# Side-chain replacements in a minibinder against an archease domain

The target is an archease domain-containing protein from an unclassified Nitrospirota bacterium, and the sequence used may be a single domain of it. The site spans a set of β-strands, their adjoining loops and the N-terminal segment. The binder has 64 residues and four helices. Every structure and every verdict on binding here comes from computation rather than experiment.

Target sequence: MKHHIKPYEIMNHTADLAVRVRGKTLANLFENAAFTLFDNMAAMQNVQEKCEEKILVEGMDIQELMVNWLNHFLYIRDTRYMIFKRFEIQDMSRTFLEAAAWGEAYQPGRHEWLTDIKAATYHNLRIEEHAGVWTAEILLDI

Starting binder sequence: SEEEEKRELWLEMQAALYESLSLEGFVAIYKAARAKGASREFIVNFFERILEEDDYKEFLEAVQ

Backbone model:
């Protein structure tokens, strides 16, 4: 039987949502962080990968890059009501990324919104590699 | 601090898990962490949060 490691976990439930995200590479960490965002915001079961979105994000360092990455998705959600399910980093450094995301626009009666996430924040943000595995601890404003 | 030590052990177990995704590997991680003084509760909570439910239950039975 093939075992799976969950891409994230919820750390503590307080007034905000704290998550610990993991990945085998820095790119995989960012992919899993975006998945974490949407997995908490919407029920994924009925989301189809119909539409592709191309994404370019910059930051002055890896922390800003992560926050800008996640908040970019929140912007798309608020303006075009998109729900994304699959994510692929196509190129990146610590200050730049190019990615694709697949999902579809929210459809009443088909999709279910869950947690309203207002922003990804810098509060207690930690991004580091330990023994070949990347981890991000992120506080999401709800 | 105690909090940072627990976090470092959590990340150490996480890295070890990526190297050995098997029941034998889960048990080895458990035993190594116990040898370092971690409580059963801390280690069991780690596996509960990081593994799918079926794998977690299999691990839990193996370390009773």
């Amino acid at each position: 039987m093939k075992h799976h490691i969950k891409p994230y976990e919820i750390m503590n439930h307080t007034a905000d949502l704290a998550v610990r995200v993991r990945g085998k590479t820095l790119a995989n960490l960012f992919e899993n962080a975006a998945f974490t965002l949407f997995d908490n915001m919407a029920a994924m079961q009925n989301v189809q990968e119909k539409c592709e979105e191309k994404i370019l994000v910059e930051g002055m360092d890896i922390q800003e890059l992560m926050v800008n990455w996640l908040n970019h998705f929140l912007y798309i959600r608020d303006t075009r009501y998109m729900i994304f399910k699959r994510f692929e980093i196509q190129d990146m450094s610590r200050t730049f990324l190019e990615a694709a995301a697949w999902g579809e626009a929210y459809q009443p009666g088909r999709h279910e919104w869950l947690t309203d996430i207002k922003a990804a924040t810098y509060h207690n943000l930690r991004i580091e590699e330990h023994a070949g595995v990347w981890t991000a601890e992120i506080l999401l404003d709800i | 601090s105690e909090e940072e030590e627990k976090r470092e052990l959590w990340l150490e177990m996480q890295a070890a898990l990526y190297e050995s995704l098997s029941l034998e590997g889960f048990v080895a991680i458990y035993k190594a962490a116990r040898a370092k003084g971690a409580s059963r509760e801390f280690i069991v909570n780690f596996f509960e949060r990081i593994l799918e439910e079926d794998d977690y239950k299999e691990f839990l039975e193996a370390v009773q």

Each step makes one replacement in the working design, the best binder up to that point, and is judged against it.

## Helix 1 and the target's strands

Step 1 is E4->I. Binder E4, near the start of helix 1, forms a salt bridge with target R126. The variant is predicted to bind worse, and E4 stays. Isoleucine makes no lasting contact with the target, so the likely cost is the lost charge pair.

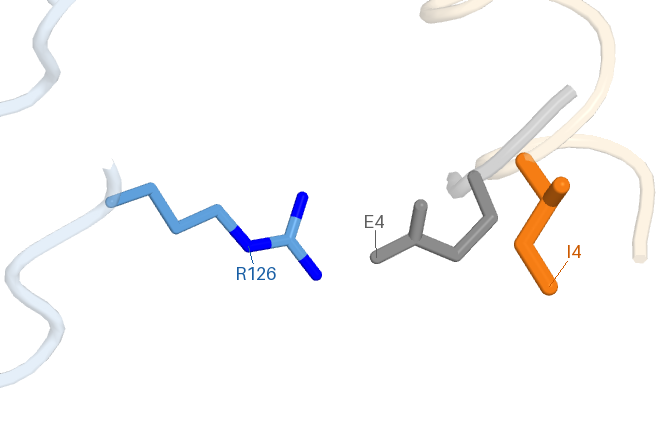
E4->I beside target R126, with the old side chain in gray, the new one in orange and the target in blue. Each close-up shows one of several predicted models, with close polar atoms joined by dashes; the description keeps to bonds found in a majority of the models.

Step 2, E4->R, changes the same partner of target R126. The calculation strongly disfavors it, and it is dropped. The binder can no longer be placed reliably on the target. A plausible cause is that attraction to R126 gives way to repulsion between arginines.

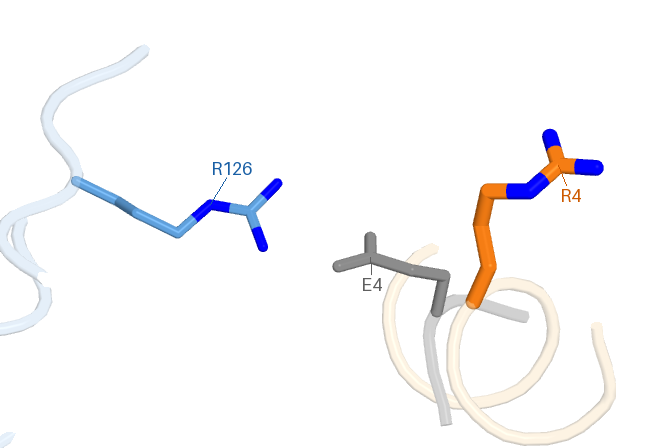
E4->R near target R126, with the variant laid onto the earlier design's pose.

Step 3 is Q14->E. Binder Q14, in helix 1, hydrogen-bonds to target R22 and T135 and lies against R22 and V133. The modelled interface deteriorates sharply, so glutamine stays. Glutamate remains against R22 and forms a salt bridge with it, but the T135 and V133 contacts disappear, and binder L21 loses target H3. The position seems to need an amide, which can donate hydrogen bonds as well as accept them.

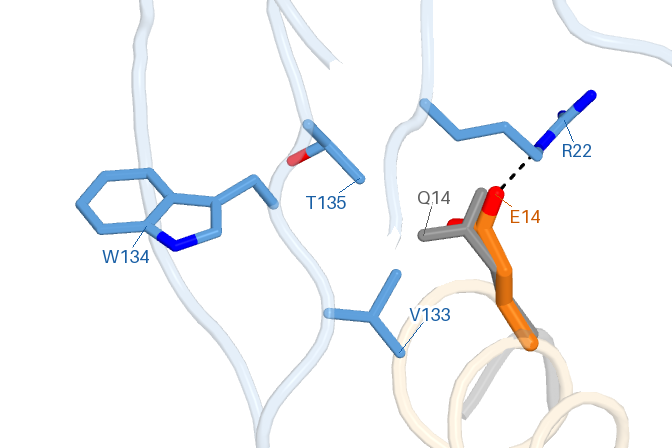
Q14->E with target R22, V133, W134 and T135.

Step 4, L17->I, alters a helix 1 residue that rests on target I5. The variant is predicted to bind much worse and is discarded. Isoleucine still reaches I5, but binder L21 no longer does. Branching closer to the backbone may disturb the fit of this hydrophobic cluster, even though the side chain's size is unchanged.

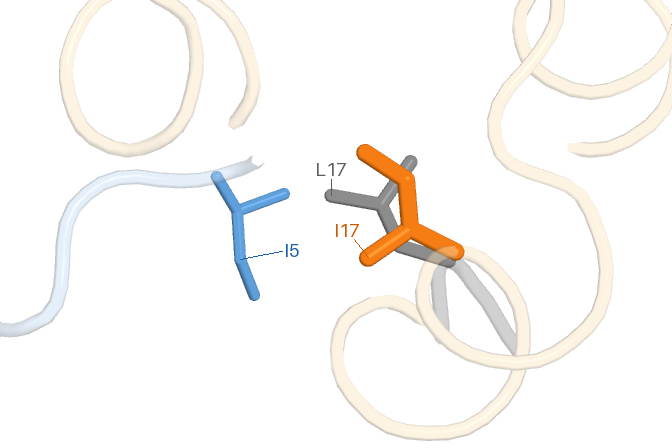
L17->I next to target I5.

Step 5 is L11->N. Binder L11, also in helix 1, lies across target H130 and T135. The replacement is predicted to be highly damaging, and leucine is retained. Asparagine touches only H130. Binder E4 also loses its salt bridge with target R126, and binder W10 its hydrogen bond and packing with target E9. This suggests that leucine's nonpolar bulk helps seat the whole helix.

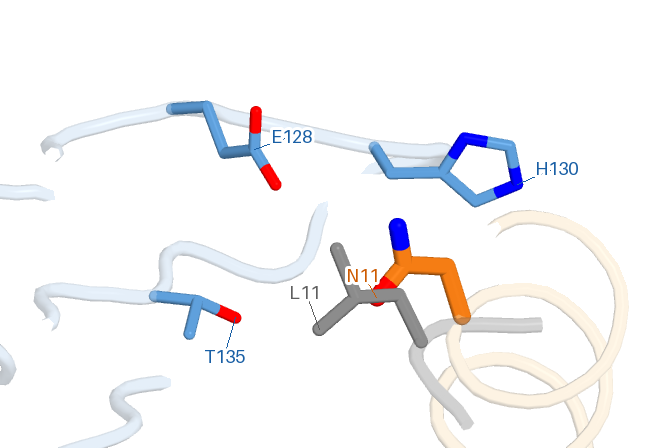
L11->N with target E128, H130 and T135.

## The loop after helix 3

Step 6, E52->Q, changes a binder loop residue that leans against target K6. It is predicted to be tolerated without benefit, so the working design is unchanged. Glutamine lies against target H4 instead. The glutamate has no salt bridge with K6 to lose, which may be why its charge is dispensable.

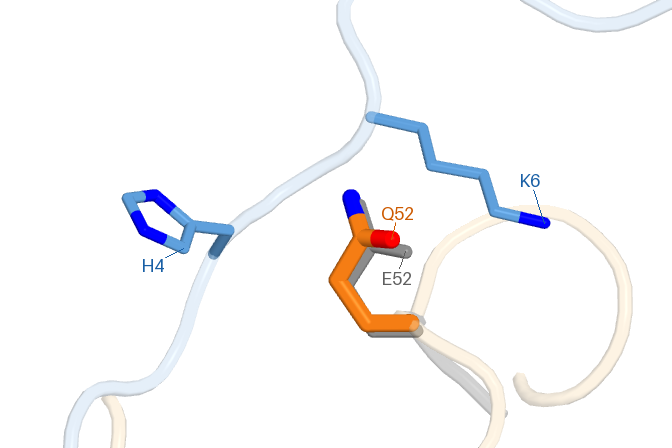
E52->Q with target H4 and K6.

## Helix 1 at target H130 and R22

Step 7 is E12->D. Binder E12, in helix 1, only grazes target H130. The variant is predicted to bind better and becomes the working design. Aspartate hydrogen-bonds to H130, binder L51 gains a backbone hydrogen bond to target K6, and binder R7 is no longer close to the similarly charged target R20. A shorter side chain may fit more easily beside the histidine, though these contacts alone do not establish the cause.

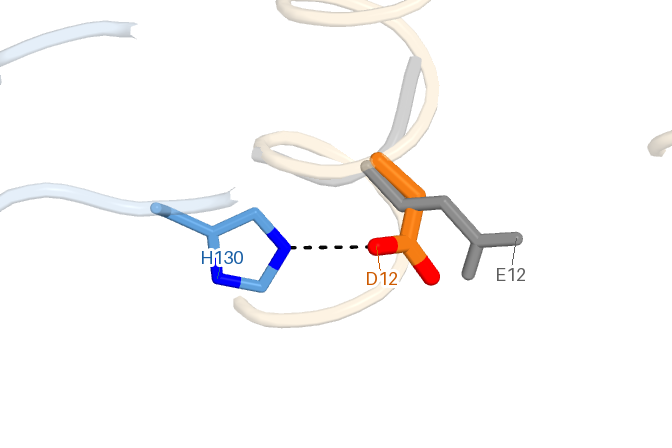
E12->D beside target H130.

Step 8, Q14->W, returns to the binder glutamine that contacts target R22, V133 and T135. This variant is predicted to bind far worse and is set aside. The calculation finds no dependable binding arrangement. The indole ring is probably too large for the space and unable to reproduce the amide's hydrogen bonds.

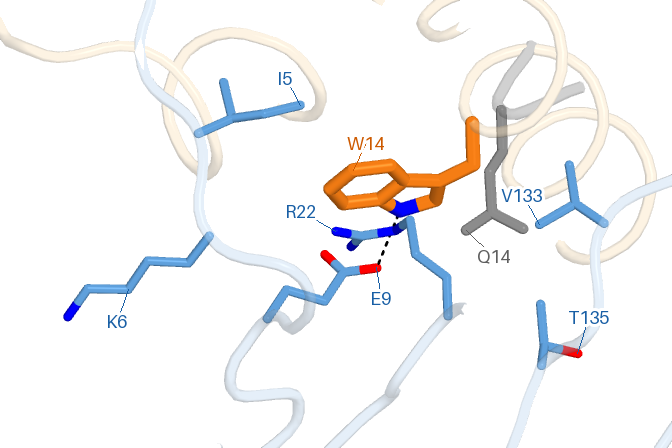
Q14->W with target I5, K6, E9, R22, V133 and T135.

## Around the target's N-terminal segment

Step 9 is S22->T. Binder S22, in the loop after helix 1, makes only glancing contact with target H3. Predicted binding is essentially unchanged, and serine stays. Threonine is just as marginal to the interface, so its extra methyl group probably has little to engage. The backbone hydrogen bond from binder L51 to target K6 disappears without evident cost.

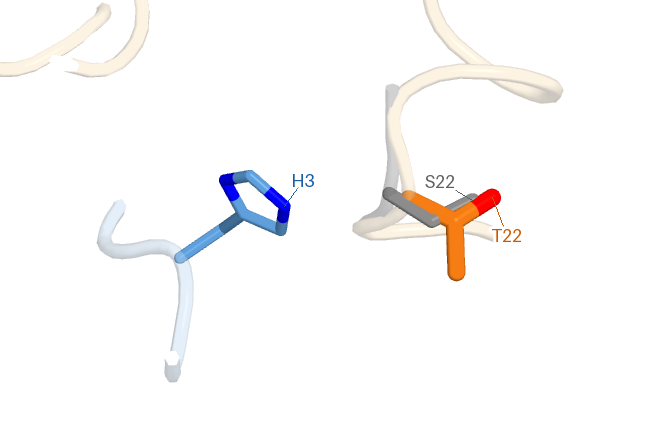
S22->T near target H3.

Step 10, F26->Q, replaces a helix 2 residue whose ring rests against target H3. The modelled interface deteriorates markedly, and F26 is kept. Glutamine has no persistent target contact. Binder D55 loses its hydrogen bond and packing with H3, and binder L51 its bond to target K6. The aromatic ring likely holds H3 where D55 can reach it, and may also support the binder's fold.

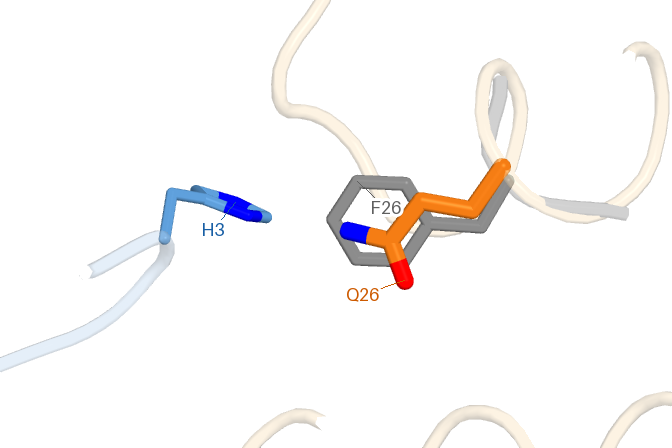
F26->Q beside target H3.

Step 11 is L51->Y. Binder L51, in the loop after helix 3, engages target K6 through a backbone hydrogen bond. The replacement is heavily disfavored by the calculation and is not adopted. No trustworthy model of the complex emerges. Tyrosine could in principle make the same backbone bond, so its bulky ring may be crowding the loop or the nearby target chain.

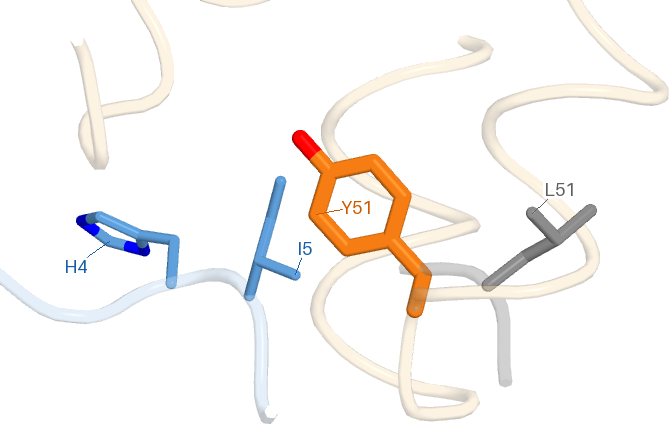
L51->Y with target H4 and I5.

Step 12 is I50->D. Binder I50, at the end of helix 3, sits against target I5 and R22 and shares a main-chain hydrogen bond with target K6. The change is predicted to be severely damaging, so isoleucine remains. Aspartate keeps that bond and forms a salt bridge with R22, but loses the packing and lies near the negative target E9. Binder R49 gains a salt bridge with E9 while approaching the positive target R20. The new charge pairs apparently cannot make up for lost hydrophobic contact and added repulsion.

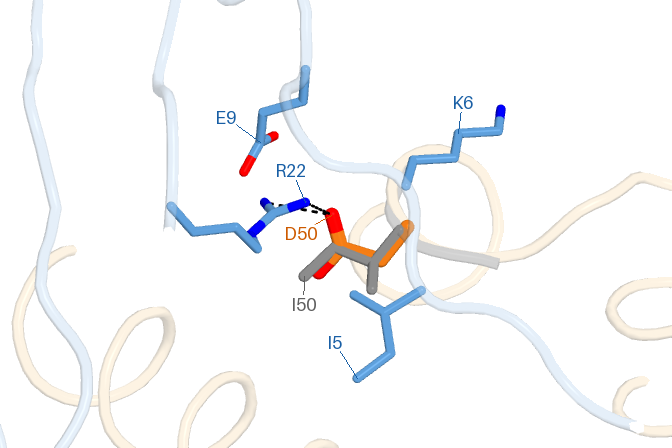
I50->D with target I5, K6, E9 and R22.

## The flank of helix 1

Step 13, E8->K, reverses the charge of a binder residue that just brushes target H130. The variant is predicted to bind worse, and E8 stays. Lysine makes fuller contact with H130, so the contacts do not explain the decline. Added positive charge may be unwelcome on a helix that faces several target arginines.

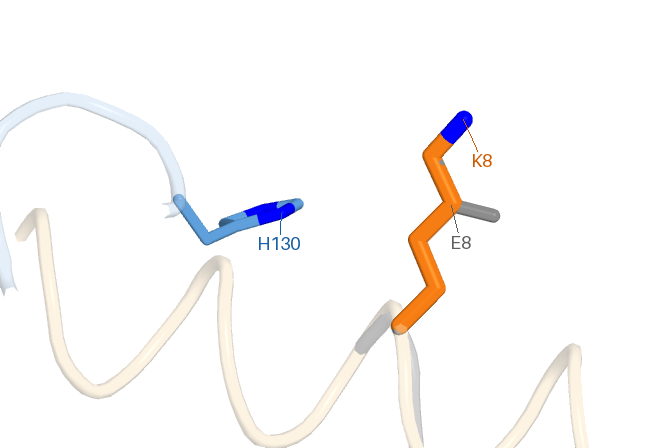
E8->K beside target H130.

## Helices 3 and 1 along the strand edge

Step 14 is R49->N. Binder R49, in helix 3, lies against target E9 and hydrogen-bonds to the backbone of target I10. The modelled interface improves, and N49 joins D12 in the working design. Asparagine keeps the E9 contact and gives up the I10 bond, so no new contact accounts for the gain. A smaller, neutral side chain may be easier to accommodate in a region that includes target R20 and R22.

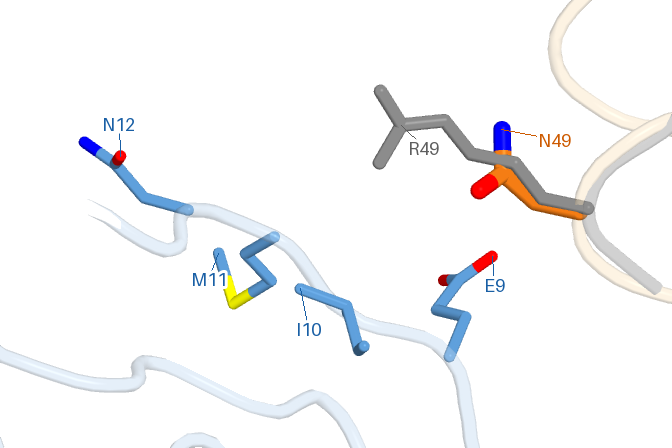
R49->N with target E9, I10, M11 and N12.

Step 15 is Y18->R. Binder Y18, late in helix 1, nestles among target I5, R22, K24 and V133. Predicted binding is much worse, and tyrosine is retained. The model leaves the binder's placement uncertain. Arginine probably fails to replace the ring's broad packing surface, and it would bring positive charge next to R22 and K24.

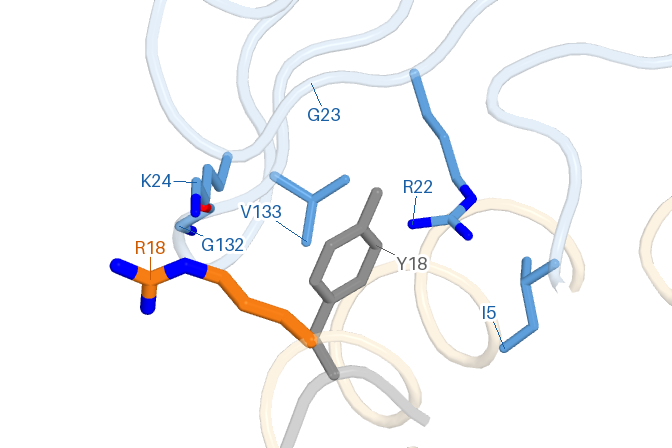
Y18->R with target I5, R22, G23, K24, G132 and V133.

Step 16, N49->Q, lengthens the binder side chain that lies against target E9. The calculation rates the two about equally, so N49 stays. Glutamine keeps the E9 contact, and binder R7 again sits near target R20. Either neutral amide appears to suit this position better than the original arginine.

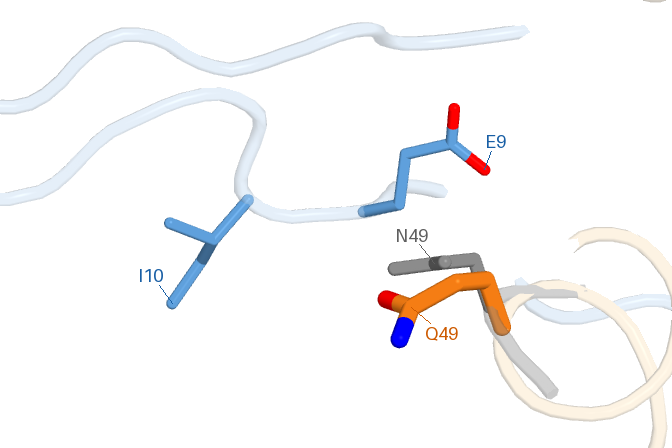
N49->Q with target E9 and I10.

## Contacts with target K6 and H130

Step 17, L51->T, revisits the binder loop residue whose backbone bonds to target K6. It is predicted to be tolerated, with no gain, and L51 remains. Threonine preserves the bond. Taken with the tyrosine result, this suggests that the position accepts modest side chains but not a large ring.

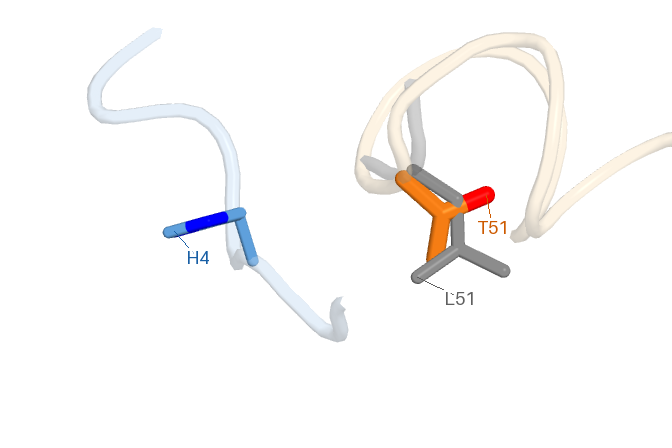
L51->T near target H4.

Step 18 is D12->S. Binder D12 hydrogen-bonds to target H130. The modelled interface is about as good as before, and aspartate is kept. Serine makes only faint contact with H130, and binder R7 lies near target R20. Since the hydrogen bond and the charge can both go at little cost, the advantage over glutamate more likely comes from a shorter side chain.

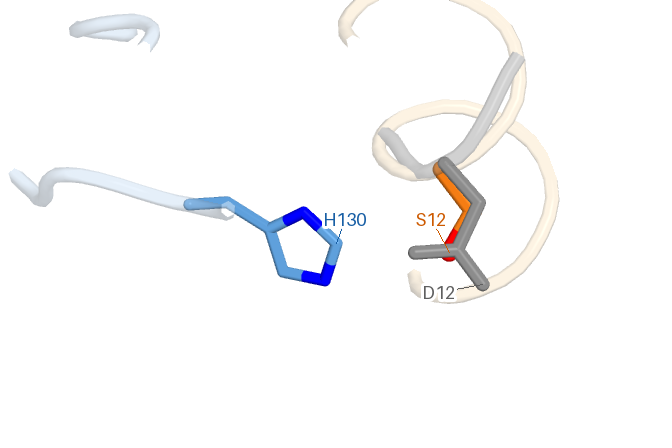
D12->S beside target H130.

Step 19, I50->Q, changes the binder residue that lies against target I5 and R22 and pairs its backbone with target K6. The variant is predicted to bind worse and is not carried forward. Glutamine retains the K6 bond and the R22 packing and adds a hydrogen bond to R22, but loses I5. Binder E48 gains a backbone bond to K6, and binder R7 approaches target R20. Both polar replacements thus forfeit I5, and the neutral one probably costs less because it still rests on R22 and brings no charge near target E9.

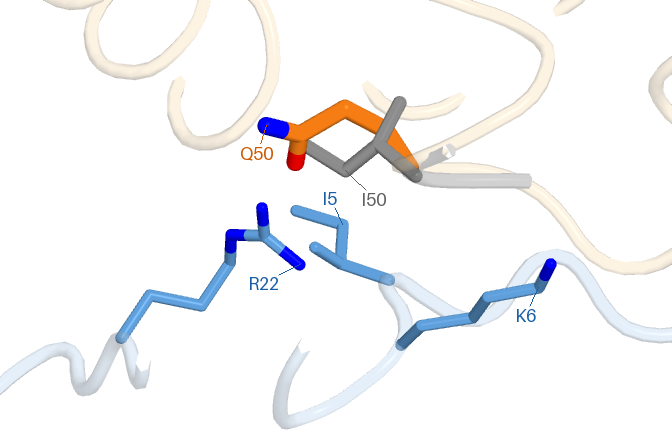
I50->Q with target I5, K6 and R22.

## The resulting design

The best design overall carries E12->D and R49->N. It is predicted to bind far better than the starting binder, and its interface is modelled with confidence.

Final binder sequence: SEEEEKRELWLDMQAALYESLSLEGFVAIYKAARAKGASREFIVNFFENILEEDDYKEFLEAVQ

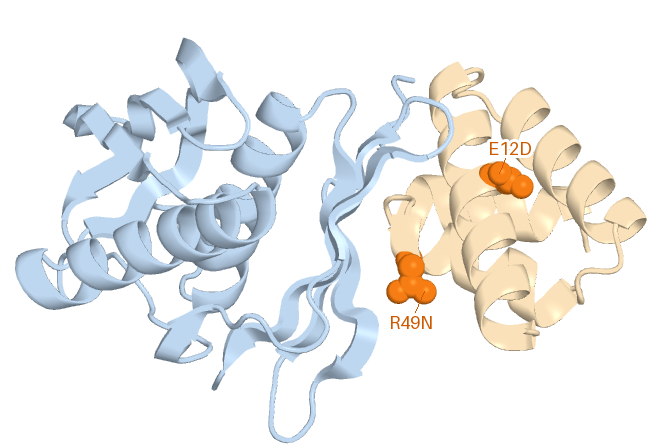
The whole final complex, with the target in pale blue, the binder in pale orange and the side chains that differ from the start as orange spheres.

## What the target wants from a binder

Along the target's strands, the predictions favor an acidic residue at binder position 4 opposite target R126, leucine at 11 over target H130 and T135, and glutamine at 14 to hydrogen-bond with target R22 and T135. Binder R7 forms salt bridges with target E128 and E137, and binder W10 lies against target E9 and R20, though neither was varied.

Toward the target's N-terminus, the predictions favor well-fitted hydrophobic and aromatic side chains. Binder L17, Y18 and I50 gather around target I5, and binder F26 rests against target H3, supported by binder L21 and D55. At the margins, a short polar residue suits binder position 12 and a neutral amide suits 49, while 22, 51 and 52 tolerate modest changes.

The calculations argue against positive charge at binder positions 4, 8, 18 and 49, large rings at 14 and 51, β-branching at 17, and polar side chains at 11, 26 and 50. They also disfavor trading close packing for a salt bridge with target R22: at both binder positions 14 and 50 the bridge forms, yet predicted binding is much worse.